# A VH/VL pair on a DUF4189 domain: changes at the interface, step by step

The target is a DUF4189 domain-containing protein from the bacterial genus *Xanthomonas*; the sequence below may be one domain of it. The binder is an antibody Fv, made of a VH and a VL chain, each numbered sequentially from its first residue. No laboratory measurement supports anything told here: the structures and the outcomes are all computed predictions.

Target sequence: MSAPPPRPTGEWIKTWVAIVNADSTQEAWASSRMLSKEQAEDDALDQCRVAGYKGCTVTFTYRNQCVAISSPSSGATQGGIAGRADLAKAKSAAVGICKKNGGSGCSVIYSECSEPVFKKF

Starting binder, VH and VL: VH: EVQLVESGGGVVQPGGSLRLSCAASGFTSNINGMSWIRQAPGKGLEWVSGIGGIGNNIYYRDSVKGRFTISRDNSRKTLYLQMNSLRAEDTAVYYCARRDYKRYKPELDSYWGQGTTVTVSS VL: DIVMTQTPLSLPVTPGEPASISCRSNQDLQNSGGINLVEWYLQKPGQSPRLLIYKASNRASGVPDRFSGSGAGTDFTLRISRVEAEDVGVYYCMQRLSGPYTFGQGTKVDIK

This is the structural model for those sequences.
């Protein structure tokens, strides 16, 4: 009879990131990787408000995934944004969306992943 | 500490292409906006293009639209400027600049690199 | 495009005396929250530009308190309360209300 498996010393927790912008500006703030949606959104909103802006709004929130944004060089006013579990798939999807929107010369201009963190018991 | 180092400048004939890079170190966040600013010899500063940390708010000055493409690779912490169809008037020192808001503070820092020189001549 | 016009374009100074640079825009530079999105930069000889003032009146980190910004809407001023020899260089205002962003022409500050 083999010994029982060892007890885990912690767990991996999926994280959230939120993006906030100040209305009518080009300024944006990202949260740290947070353990809840509320914490991520509050973190990014607080950064915007402390910087002295009114009209801080959550623009984008994601969890345990990779995000990519693509931009056209011509042909459309919109790019593409996609979230997928895999970064390469997120990039391909974002480029595909940019082309569907009529863009030419679509390329990825941003990508990021909200990786899990290890929390010890 | 934050450092910005531009590279990729050189001498090129009209119609040619160059790709500028700006390597960034000391960042704790990938969201900070970055820009390219240029300065022709003996002239003032001219804002060329800018991009937010997630690719939001992408802008180009009218004289470079369709010829220049700004991009960003957050995994390599690098900003790029692809310059195509170069013209004599694009001759300048190109600076990379980054904005950085302190976490939970109202202060804004703006960091600039030392610049890389682009010369477009026949 | 928003046009930023600086005056004067050349400003000879005597150390210890005050100096002022004006910047005027062809559009109101307040955002919806009433924030004036104007910055001031200094480029010392042979150096990259350095941010002095943001949001019209806020000093950036490490900027001496002899520098101050004021104004609202379309008219903005950078003041140096007591000019020092190290303050020589070219000063630029810049708007960040609407992309593409634009600089003023620059004001060259030099010792008489």

The site combined three surfaces. Strands supplied a largely nonpolar patch, including Ile19, Ala28, Trp29, Ala30, Ile69 and Tyr110, with Glu27 at its side. A helix offered Asp43, Asp46, Gln47, Val50 and Ala51. Loops added polar groups around Thr25, Gln26, Thr77 and Gln78, plus Tyr53. In the starting model, CDR-H1 and CDR-H2 covered the strands, CDR-H3 reached the helix, and VL touched mainly Tyr53 and Gln26.

Each step altered the incumbent, the best design so far, and was compared with it.

## Step 1: VH isoleucine 31 to phenylalanine, VH tyrosine 104 to phenylalanine

With phenylalanine at 31 (CDR-H1) and 104 (CDR-H3), the design scored far above the start, and both changes were carried forward. Ile31 had rested on target Ala28, Trp29 and Ala30; Phe31 met Ala28, Ala30 and Tyr110. Phe104 gave up a hydrogen bond to Asp43 but stayed against Asp46 and Gln47. The larger aromatic side chain at 31 probably suited the nonpolar strands, though the two changes were not separated.

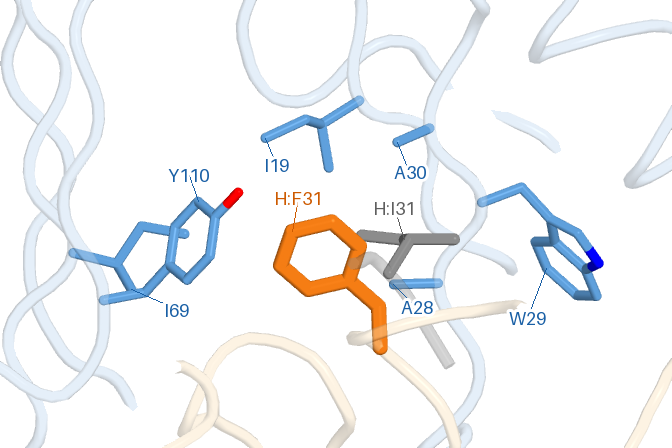
VH isoleucine 31 to phenylalanine near target Ala28, Ala30 and Tyr110, with the old side chain gray, the new one orange and the target residues blue. In every panel, a dashed line is a polar contact in that particular model; the text counts only contacts that most of the models share.

## Step 2: VH asparagine 56 to valine, VH asparagine 57 to glutamine

This CDR-H2 pair was strongly disfavored by the calculation, and the incumbent stayed. Asn57 had been well anchored: its side chain hydrogen-bonded to the backbone of target Ser24 and Thr25 and to Gln78, while its backbone bonded to Gln26 and Thr77. Asn56 had only grazed the target. The new model gave no reliable placement, so its contacts cannot be read. Glutamine is also polar, but its extra length may not have fitted.

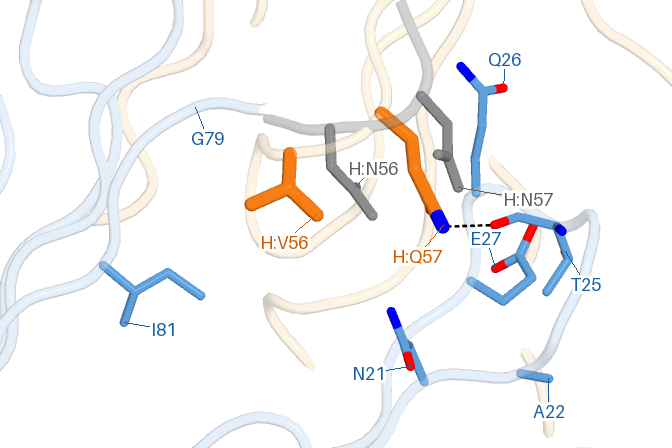
VH asparagine 57 to glutamine and asparagine 56 to valine, near target Thr25, Gln26 and Glu27.

## Step 3: VH isoleucine 58 to arginine, VH tyrosine 101 to tryptophan

Arginine at 58 (CDR-H2) with tryptophan at 101 (CDR-H3) scored far below the incumbent, which was kept. Ile58 had lain against target Pro72, and its backbone had paired with that of Thr77. Tyr101 had touched Glu27, Trp29, Ala51 and Tyr53, with a hydrogen bond to Tyr53. The variant's position was again too uncertain to interpret. A charged side chain was probably a poor substitute for a nonpolar one beside Pro72.

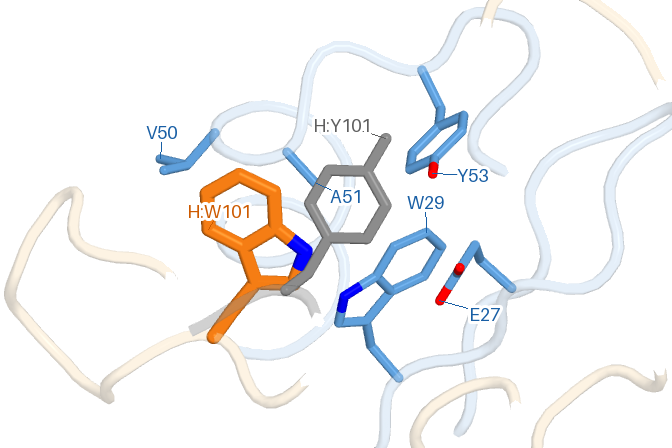
VH tyrosine 101 to tryptophan, near target Glu27, Trp29, Ala51 and Tyr53.

## Step 4: VH asparagine 30 to methionine, VH isoleucine 54 to leucine, VH tyrosine 101 to histidine

These changes, in CDR-H1, CDR-H2 and CDR-H3 respectively, were together favored by the calculation, and all three passed into the incumbent. Met30 kept the contact with target Tyr110. Leu54 touched Ile19, Ala28 and Ile69, where Ile54 had met only Ile69. His101 kept all four neighbors of Tyr101 but lost the hydrogen bond to Tyr53. The wider nonpolar contact at 54 may have helped, but the credit cannot be divided.

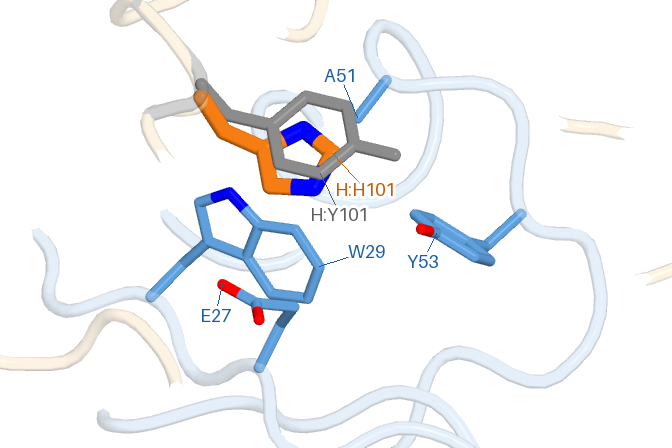
VH tyrosine 101 to histidine, near target Glu27, Trp29, Ala51 and Tyr53.

## Step 5: VH arginine 99 to proline, VL leucine 37 to valine, VL lysine 55 to asparagine

Proline in CDR-H3, valine in CDR-L1 and asparagine in CDR-L2 made a combination that the calculation strongly disfavored; none was kept. Arg99 had formed a salt bridge with target Glu27, and Pro99 only brushed that residue. Lys55 had hydrogen-bonded to the backbone of Ala51 and rested on Tyr53; Asn55 had little more than a touch of Ala51. Position 37 was peripheral throughout. Losing the positive charge opposite Glu27 was one likely cost.

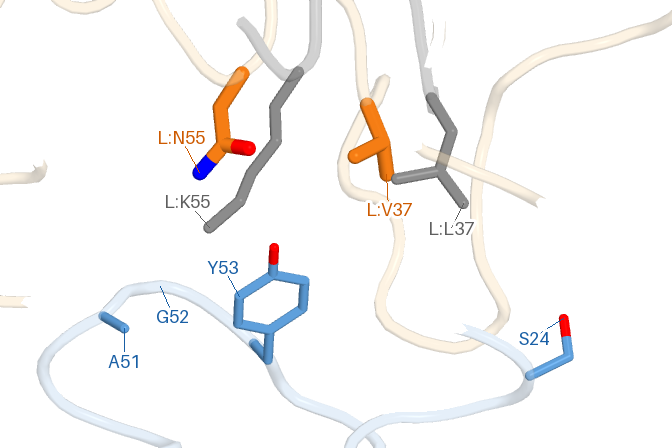
VL lysine 55 to asparagine and leucine 37 to valine, near target Ser24, Ala51, Gly52 and Tyr53.

## Step 6: VH methionine 30 to serine, VH asparagine 56 to valine, VL isoleucine 35 to asparagine

The incumbent held, since this trio, in CDR-H1, CDR-H2 and CDR-L1, scored below it. Ser30 still met target Tyr110, and Val56 touched Thr77 as well as Gln78. In VL, however, Ile35 had lain against Tyr53, while Asn35 made only marginal contact there. Nearby, VH Asn57 lost its hydrogen bonds to Thr77 and Gln78, although VL Lys55 and Arg96 gained some. A polar side chain at VL 35 may have suited Tyr53 less well.

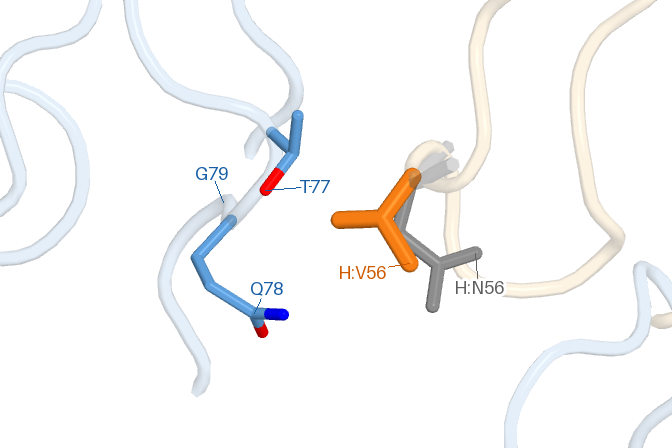
VH asparagine 56 to valine, near target Thr77, Gln78 and Gly79.

## Step 7: VH glycine 53 to arginine, VH asparagine 57 to tyrosine, VL arginine 96 to histidine

Two changes in CDR-H2 and one in CDR-L3 left the design far below the incumbent, which stood. Gly53 had paired backbone to backbone with target Gln26, and Asn57 had held its hydrogen bonds to Thr25, Gln26, Thr77 and Gln78. Arg96 had sat loosely near Ser24 and Gln26. No trustworthy arrangement emerged for the variant. The much larger side chains at 53 and 57 probably crowded this close contact.

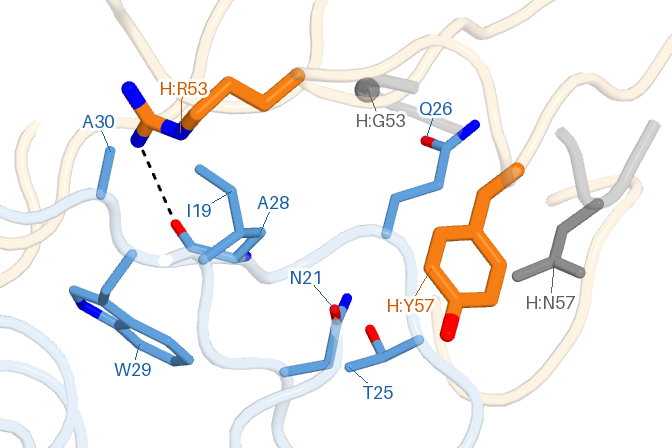
VH asparagine 57 to tyrosine and glycine 53 to arginine, near target Thr25, Gln26 and Ala28.

## Step 8: VH phenylalanine 31 to proline, VH glycine 33 to glutamate, VL leucine 37 to isoleucine

Strongly disfavored by the calculation, these changes in CDR-H1 and CDR-L1 were dropped. Phe31 had touched target Ala28, Ala30, Ile69 and Tyr110, and its backbone had paired with that of Ala28. The backbone of Gly33 had hydrogen-bonded to Glu27. The variant could not be placed with confidence. Glutamate at 33 would bring a second negative charge near Glu27, a plausible source of repulsion.

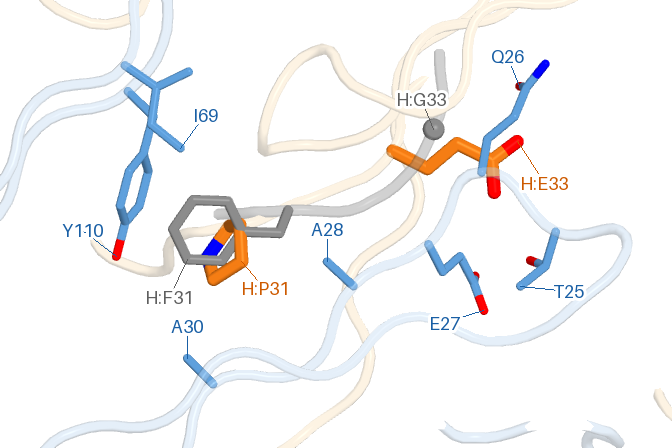
VH phenylalanine 31 to proline and glycine 33 to glutamate, near target Glu27, Ala28, Ala30 and Tyr110.

## Step 9: VH serine 35 to isoleucine, VH glycine 52 to leucine, VH phenylalanine 104 to isoleucine

The design with these changes in CDR-H1, CDR-H2 and CDR-H3 scored far below the incumbent, which remained. Ser35 and Gly52 had only skirted target Gln26, whereas Phe104 had rested on Asp46 and Gln47. The new contacts were not reliably modelled. Loss of the aromatic ring at 104 may have mattered, but larger side chains at 35 and 52 came with it.

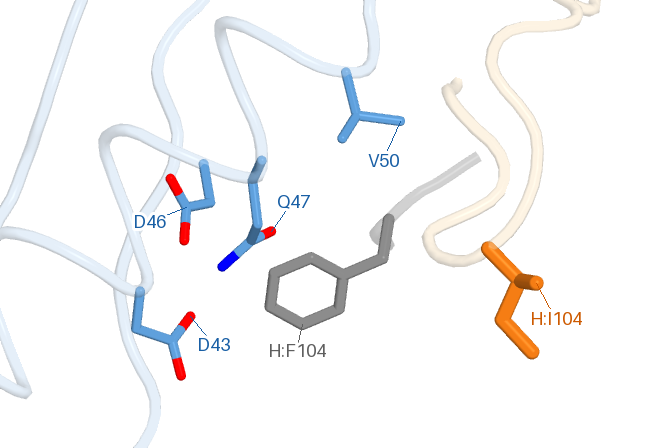
VH phenylalanine 104 to isoleucine, with the variant laid onto the earlier design's pose, near target Asp43, Asp46, Gln47 and Val50.

## Step 10: VH isoleucine 51 to glutamine, VH arginine 103 to histidine

Glutamine in CDR-H2 and histidine in CDR-H3 were disfavored by the calculation, so the incumbent did not change. Gln51 gained a hydrogen bond to target Ser71. Arg103 had offered more: a hydrogen bond to Ser32, a salt bridge with Asp43 and contact with Gln47, of which His103 kept only a faint touch on Gln47. The lost charge pairing with Asp43 probably outweighed the gain.

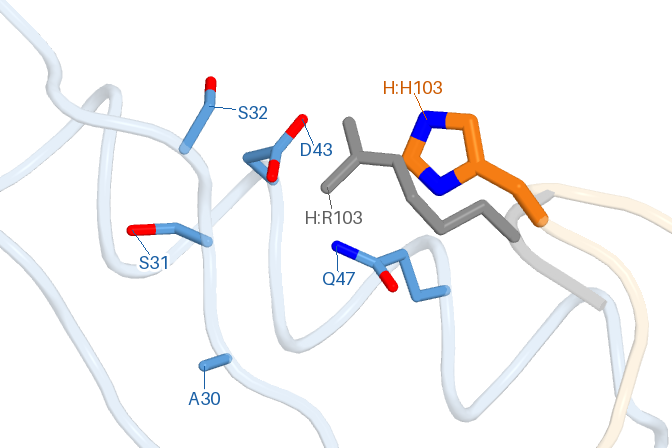
VH arginine 103 to histidine, near target Ser32, Asp43 and Gln47.

## Step 11: VH isoleucine 58 to threonine, VH phenylalanine 104 to isoleucine, VL leucine 37 to arginine

This combination, in CDR-H2, CDR-H3 and CDR-L1, scored far below the incumbent and went no further. Ile58 had rested on target Pro72, Phe104 on Asp46 and Gln47, and Leu37 had merely approached Ser24. The variant had no dependable model. Threonine is smaller and more polar than isoleucine, which may have weakened the contact at 58.

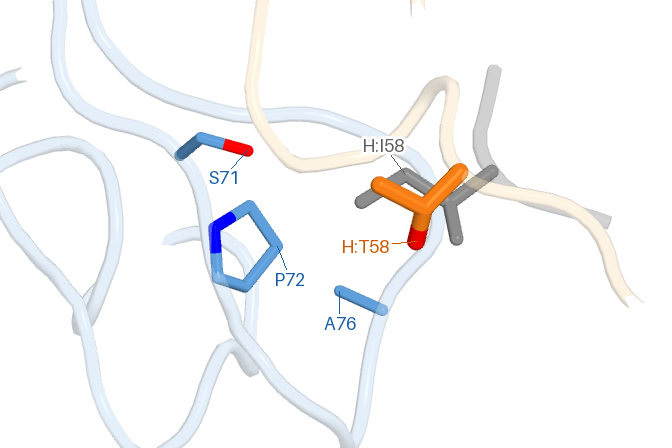
VH isoleucine 58 to threonine, with the variant laid onto the earlier design's pose, near target Ser71, Pro72 and Ala76.

## Step 12: VH methionine 30 to tryptophan, VH arginine 103 to histidine, VL leucine 37 to arginine

Tryptophan in CDR-H1, histidine in CDR-H3 and arginine in CDR-L1 together scored below the incumbent, which was retained. Trp30 lost the lasting contact that Met30 had made with target Tyr110. His103 again lacked the bonds to Ser32 and Asp43. Arg37 found only weak contact with Thr25 and Tyr53. The missing salt bridge at 103 is again a likely contributor.

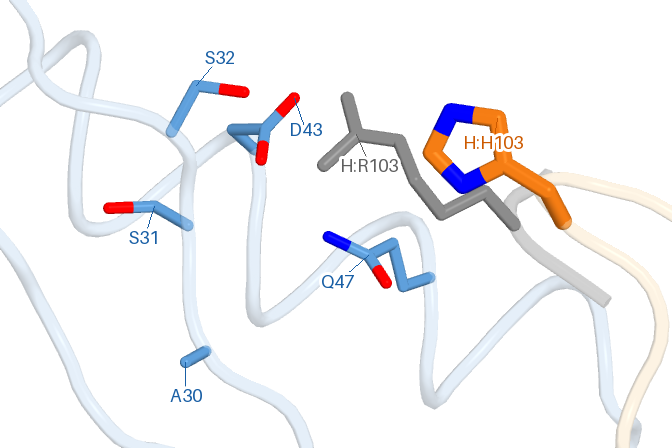
VH arginine 103 to histidine, here combined with changes at VH 30 and VL 37, near target Ser32, Asp43 and Gln47.

## Step 13: VH phenylalanine 104 to tyrosine, VL glycine 33 to glutamate, VL isoleucine 35 to valine

One change in CDR-H3 and two in CDR-L1 scored level with the incumbent, which was therefore kept. Tyr104 hydrogen-bonded to target Asp43 and touched Gln47, but lost contact with Asp46. The side chain of Glu33 hydrogen-bonded to the backbone of Lys54 and Gly55. Val35, shorter than isoleucine, lost its hold on Tyr53. These gains and losses may have cancelled.

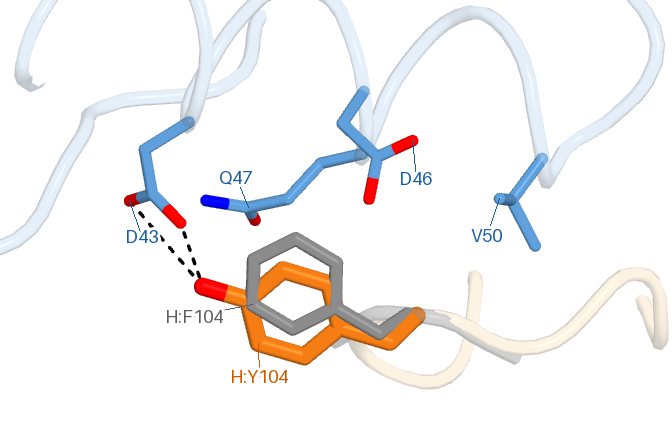
VH phenylalanine 104 to tyrosine, near target Asp43, Asp46 and Gln47.

## Step 14: VH leucine 54 to isoleucine, VH glycine 55 to isoleucine, VH phenylalanine 104 to arginine

Two changes in CDR-H2 and one in CDR-H3 were strongly disfavored by the calculation, leaving the incumbent in place. Arg104 formed salt bridges with target Asp43 and Asp46. Elsewhere contacts fell away as the whole pose shifted: Ile54 kept only Ile69, position 55 lost its backbone hydrogen bond to Ser71, and Phe31 lost its backbone pairing with Ala28. The bulk added at 55 may have caused the shift, and the new salt bridges did not make up for it.

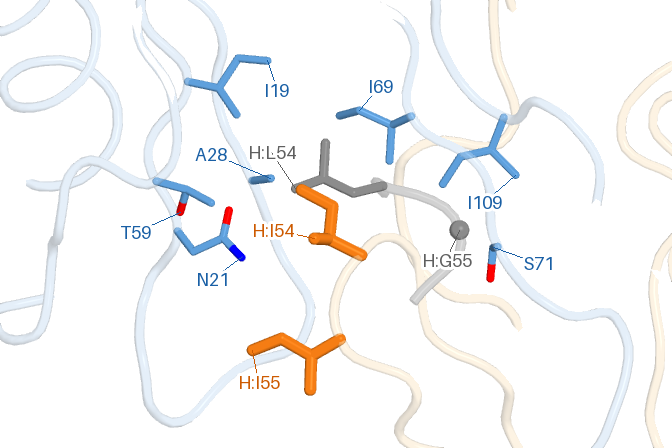
VH leucine 54 to isoleucine and glycine 55 to isoleucine, near target Ile19, Ala28, Ile69 and Ser71.

## Step 15: VH arginine 99 to asparagine, VH arginine 103 to leucine

Without these two CDR-H3 arginines, the design scored below the incumbent, and neither change was adopted. Arg99 had paired with target Glu27, and Asn99 made no lasting contact. Leu103 still touched Gln47 but lost the bonds to Ser32 and Asp43. Removing two positive charges that faced acidic residues probably explains much of the result.

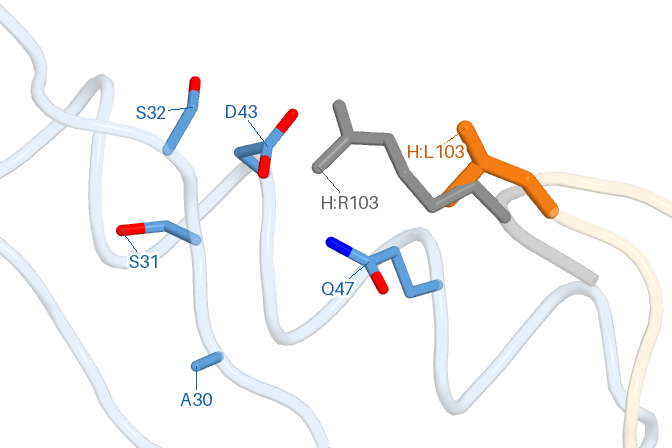
VH arginine 103 to leucine, near target Ser32, Asp43 and Gln47.

## Step 16: VH isoleucine 51 to threonine, VH asparagine 56 to leucine, VH arginine 103 to tyrosine

Far below the incumbent was where this set, two changes in CDR-H2 and one in CDR-H3, scored; it was set aside. Ile51 had lain near target Gln26 and Ser71, and Asn56 had rested on Gln78. Arg103 had been bonded to Ser32 and Asp43. The variant's own contacts were too uncertain to describe, but tyrosine cannot replace arginine's positive charge opposite Asp43.

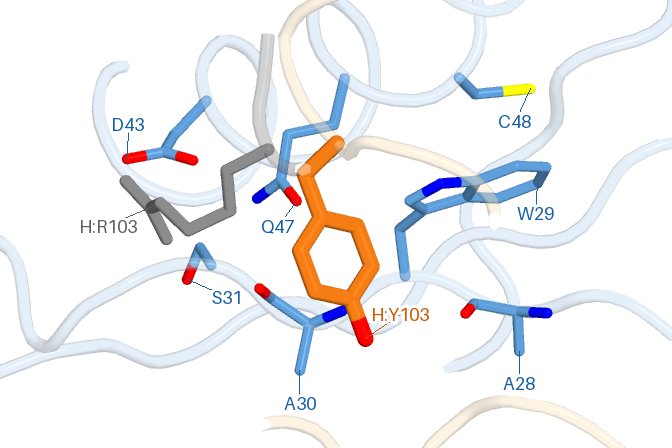
VH arginine 103 to tyrosine, with the variant laid onto the earlier design's pose, near target Asp43 and Gln47.

## Step 17: VH isoleucine 58 to leucine, VH tyrosine 59 to methionine, VL leucine 37 to proline

Leucine and methionine in CDR-H2, with proline in CDR-L1, were favored by the calculation, and all three were adopted. Leu58 shifted its contact from target Pro72 to Thr77, and Met59 rested on Gln26 more fully than Tyr59 had. Pro37 made no lasting contact. Asn56 and Asn57 both lost their contacts with Gln78. The fuller contact at 59 may have helped, but the contacts do not settle the matter.

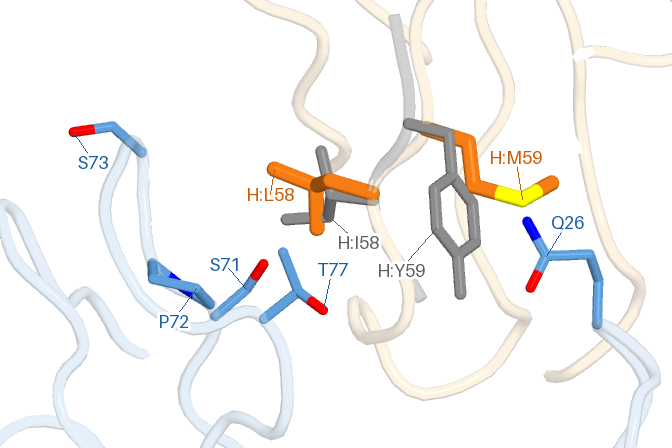
VH isoleucine 58 to leucine and tyrosine 59 to methionine, near target Gln26, Pro72 and Thr77.

## The final design

The design from step 17 was the best overall, and the calculation strongly favored it over the start. It carried eight changes: methionine 30, phenylalanine 31, leucine 54, leucine 58, methionine 59, histidine 101 and phenylalanine 104 in VH, and proline 37 in VL.

Final binder, VH and VL: VH: EVQLVESGGGVVQPGGSLRLSCAASGFTSMFNGMSWIRQAPGKGLEWVSGIGGLGNNLMYRDSVKGRFTISRDNSRKTLYLQMNSLRAEDTAVYYCARRDHKRFKPELDSYWGQGTTVTVSS VL: DIVMTQTPLSLPVTPGEPASISCRSNQDLQNSGGINPVEWYLQKPGQSPRLLIYKASNRASGVPDRFSGSGAGTDFTLRISRVEAEDVGVYYCMQRLSGPYTFGQGTKVDIK

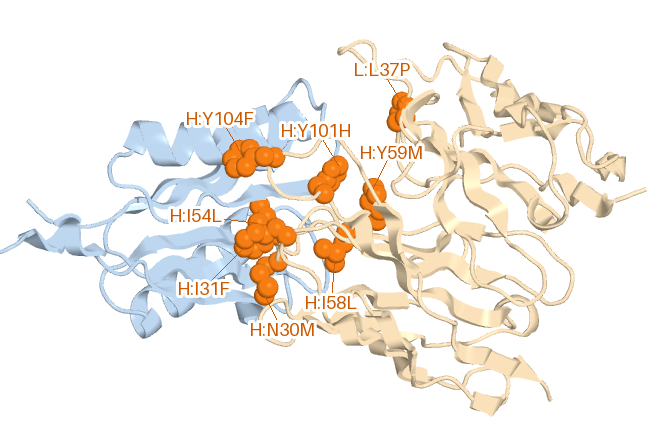
The whole final complex, with the target pale blue, the binder pale orange and the side chains that differ from the start shown as orange spheres.

## What this target wants from a binder

The predictions favor nonpolar side chains against the target's strands: phenylalanine at VH 31, leucine at 54, and leucine at 58, where arginine and threonine both appeared in strongly disfavored sets. At VH 104, beside the helix, they favor an aromatic ring. Phenylalanine and tyrosine both appeared in designs that scored well, while isoleucine and arginine appeared only in poor ones.

Positive charge belongs opposite the target's acids, with arginine at VH 99 facing Glu27 and arginine at 103 facing Asp43. Every replacement tried at either position came in a disfavored set, though never alone. Asparagine at VH 57 is best kept, since glutamine and tyrosine both accompanied large losses. Histidine at VH 101 and lysine at VL 55 also look worth keeping, on thinner evidence.

The main thing to avoid is bulk at VH glycines 33, 52, 53 and 55, where every set containing a larger side chain fared far worse. VL 37 hardly touches the target, and its results varied with the accompanying changes, so it teaches little. Because most changes were tested in groups, these preferences are best treated as hypotheses for single-change tests.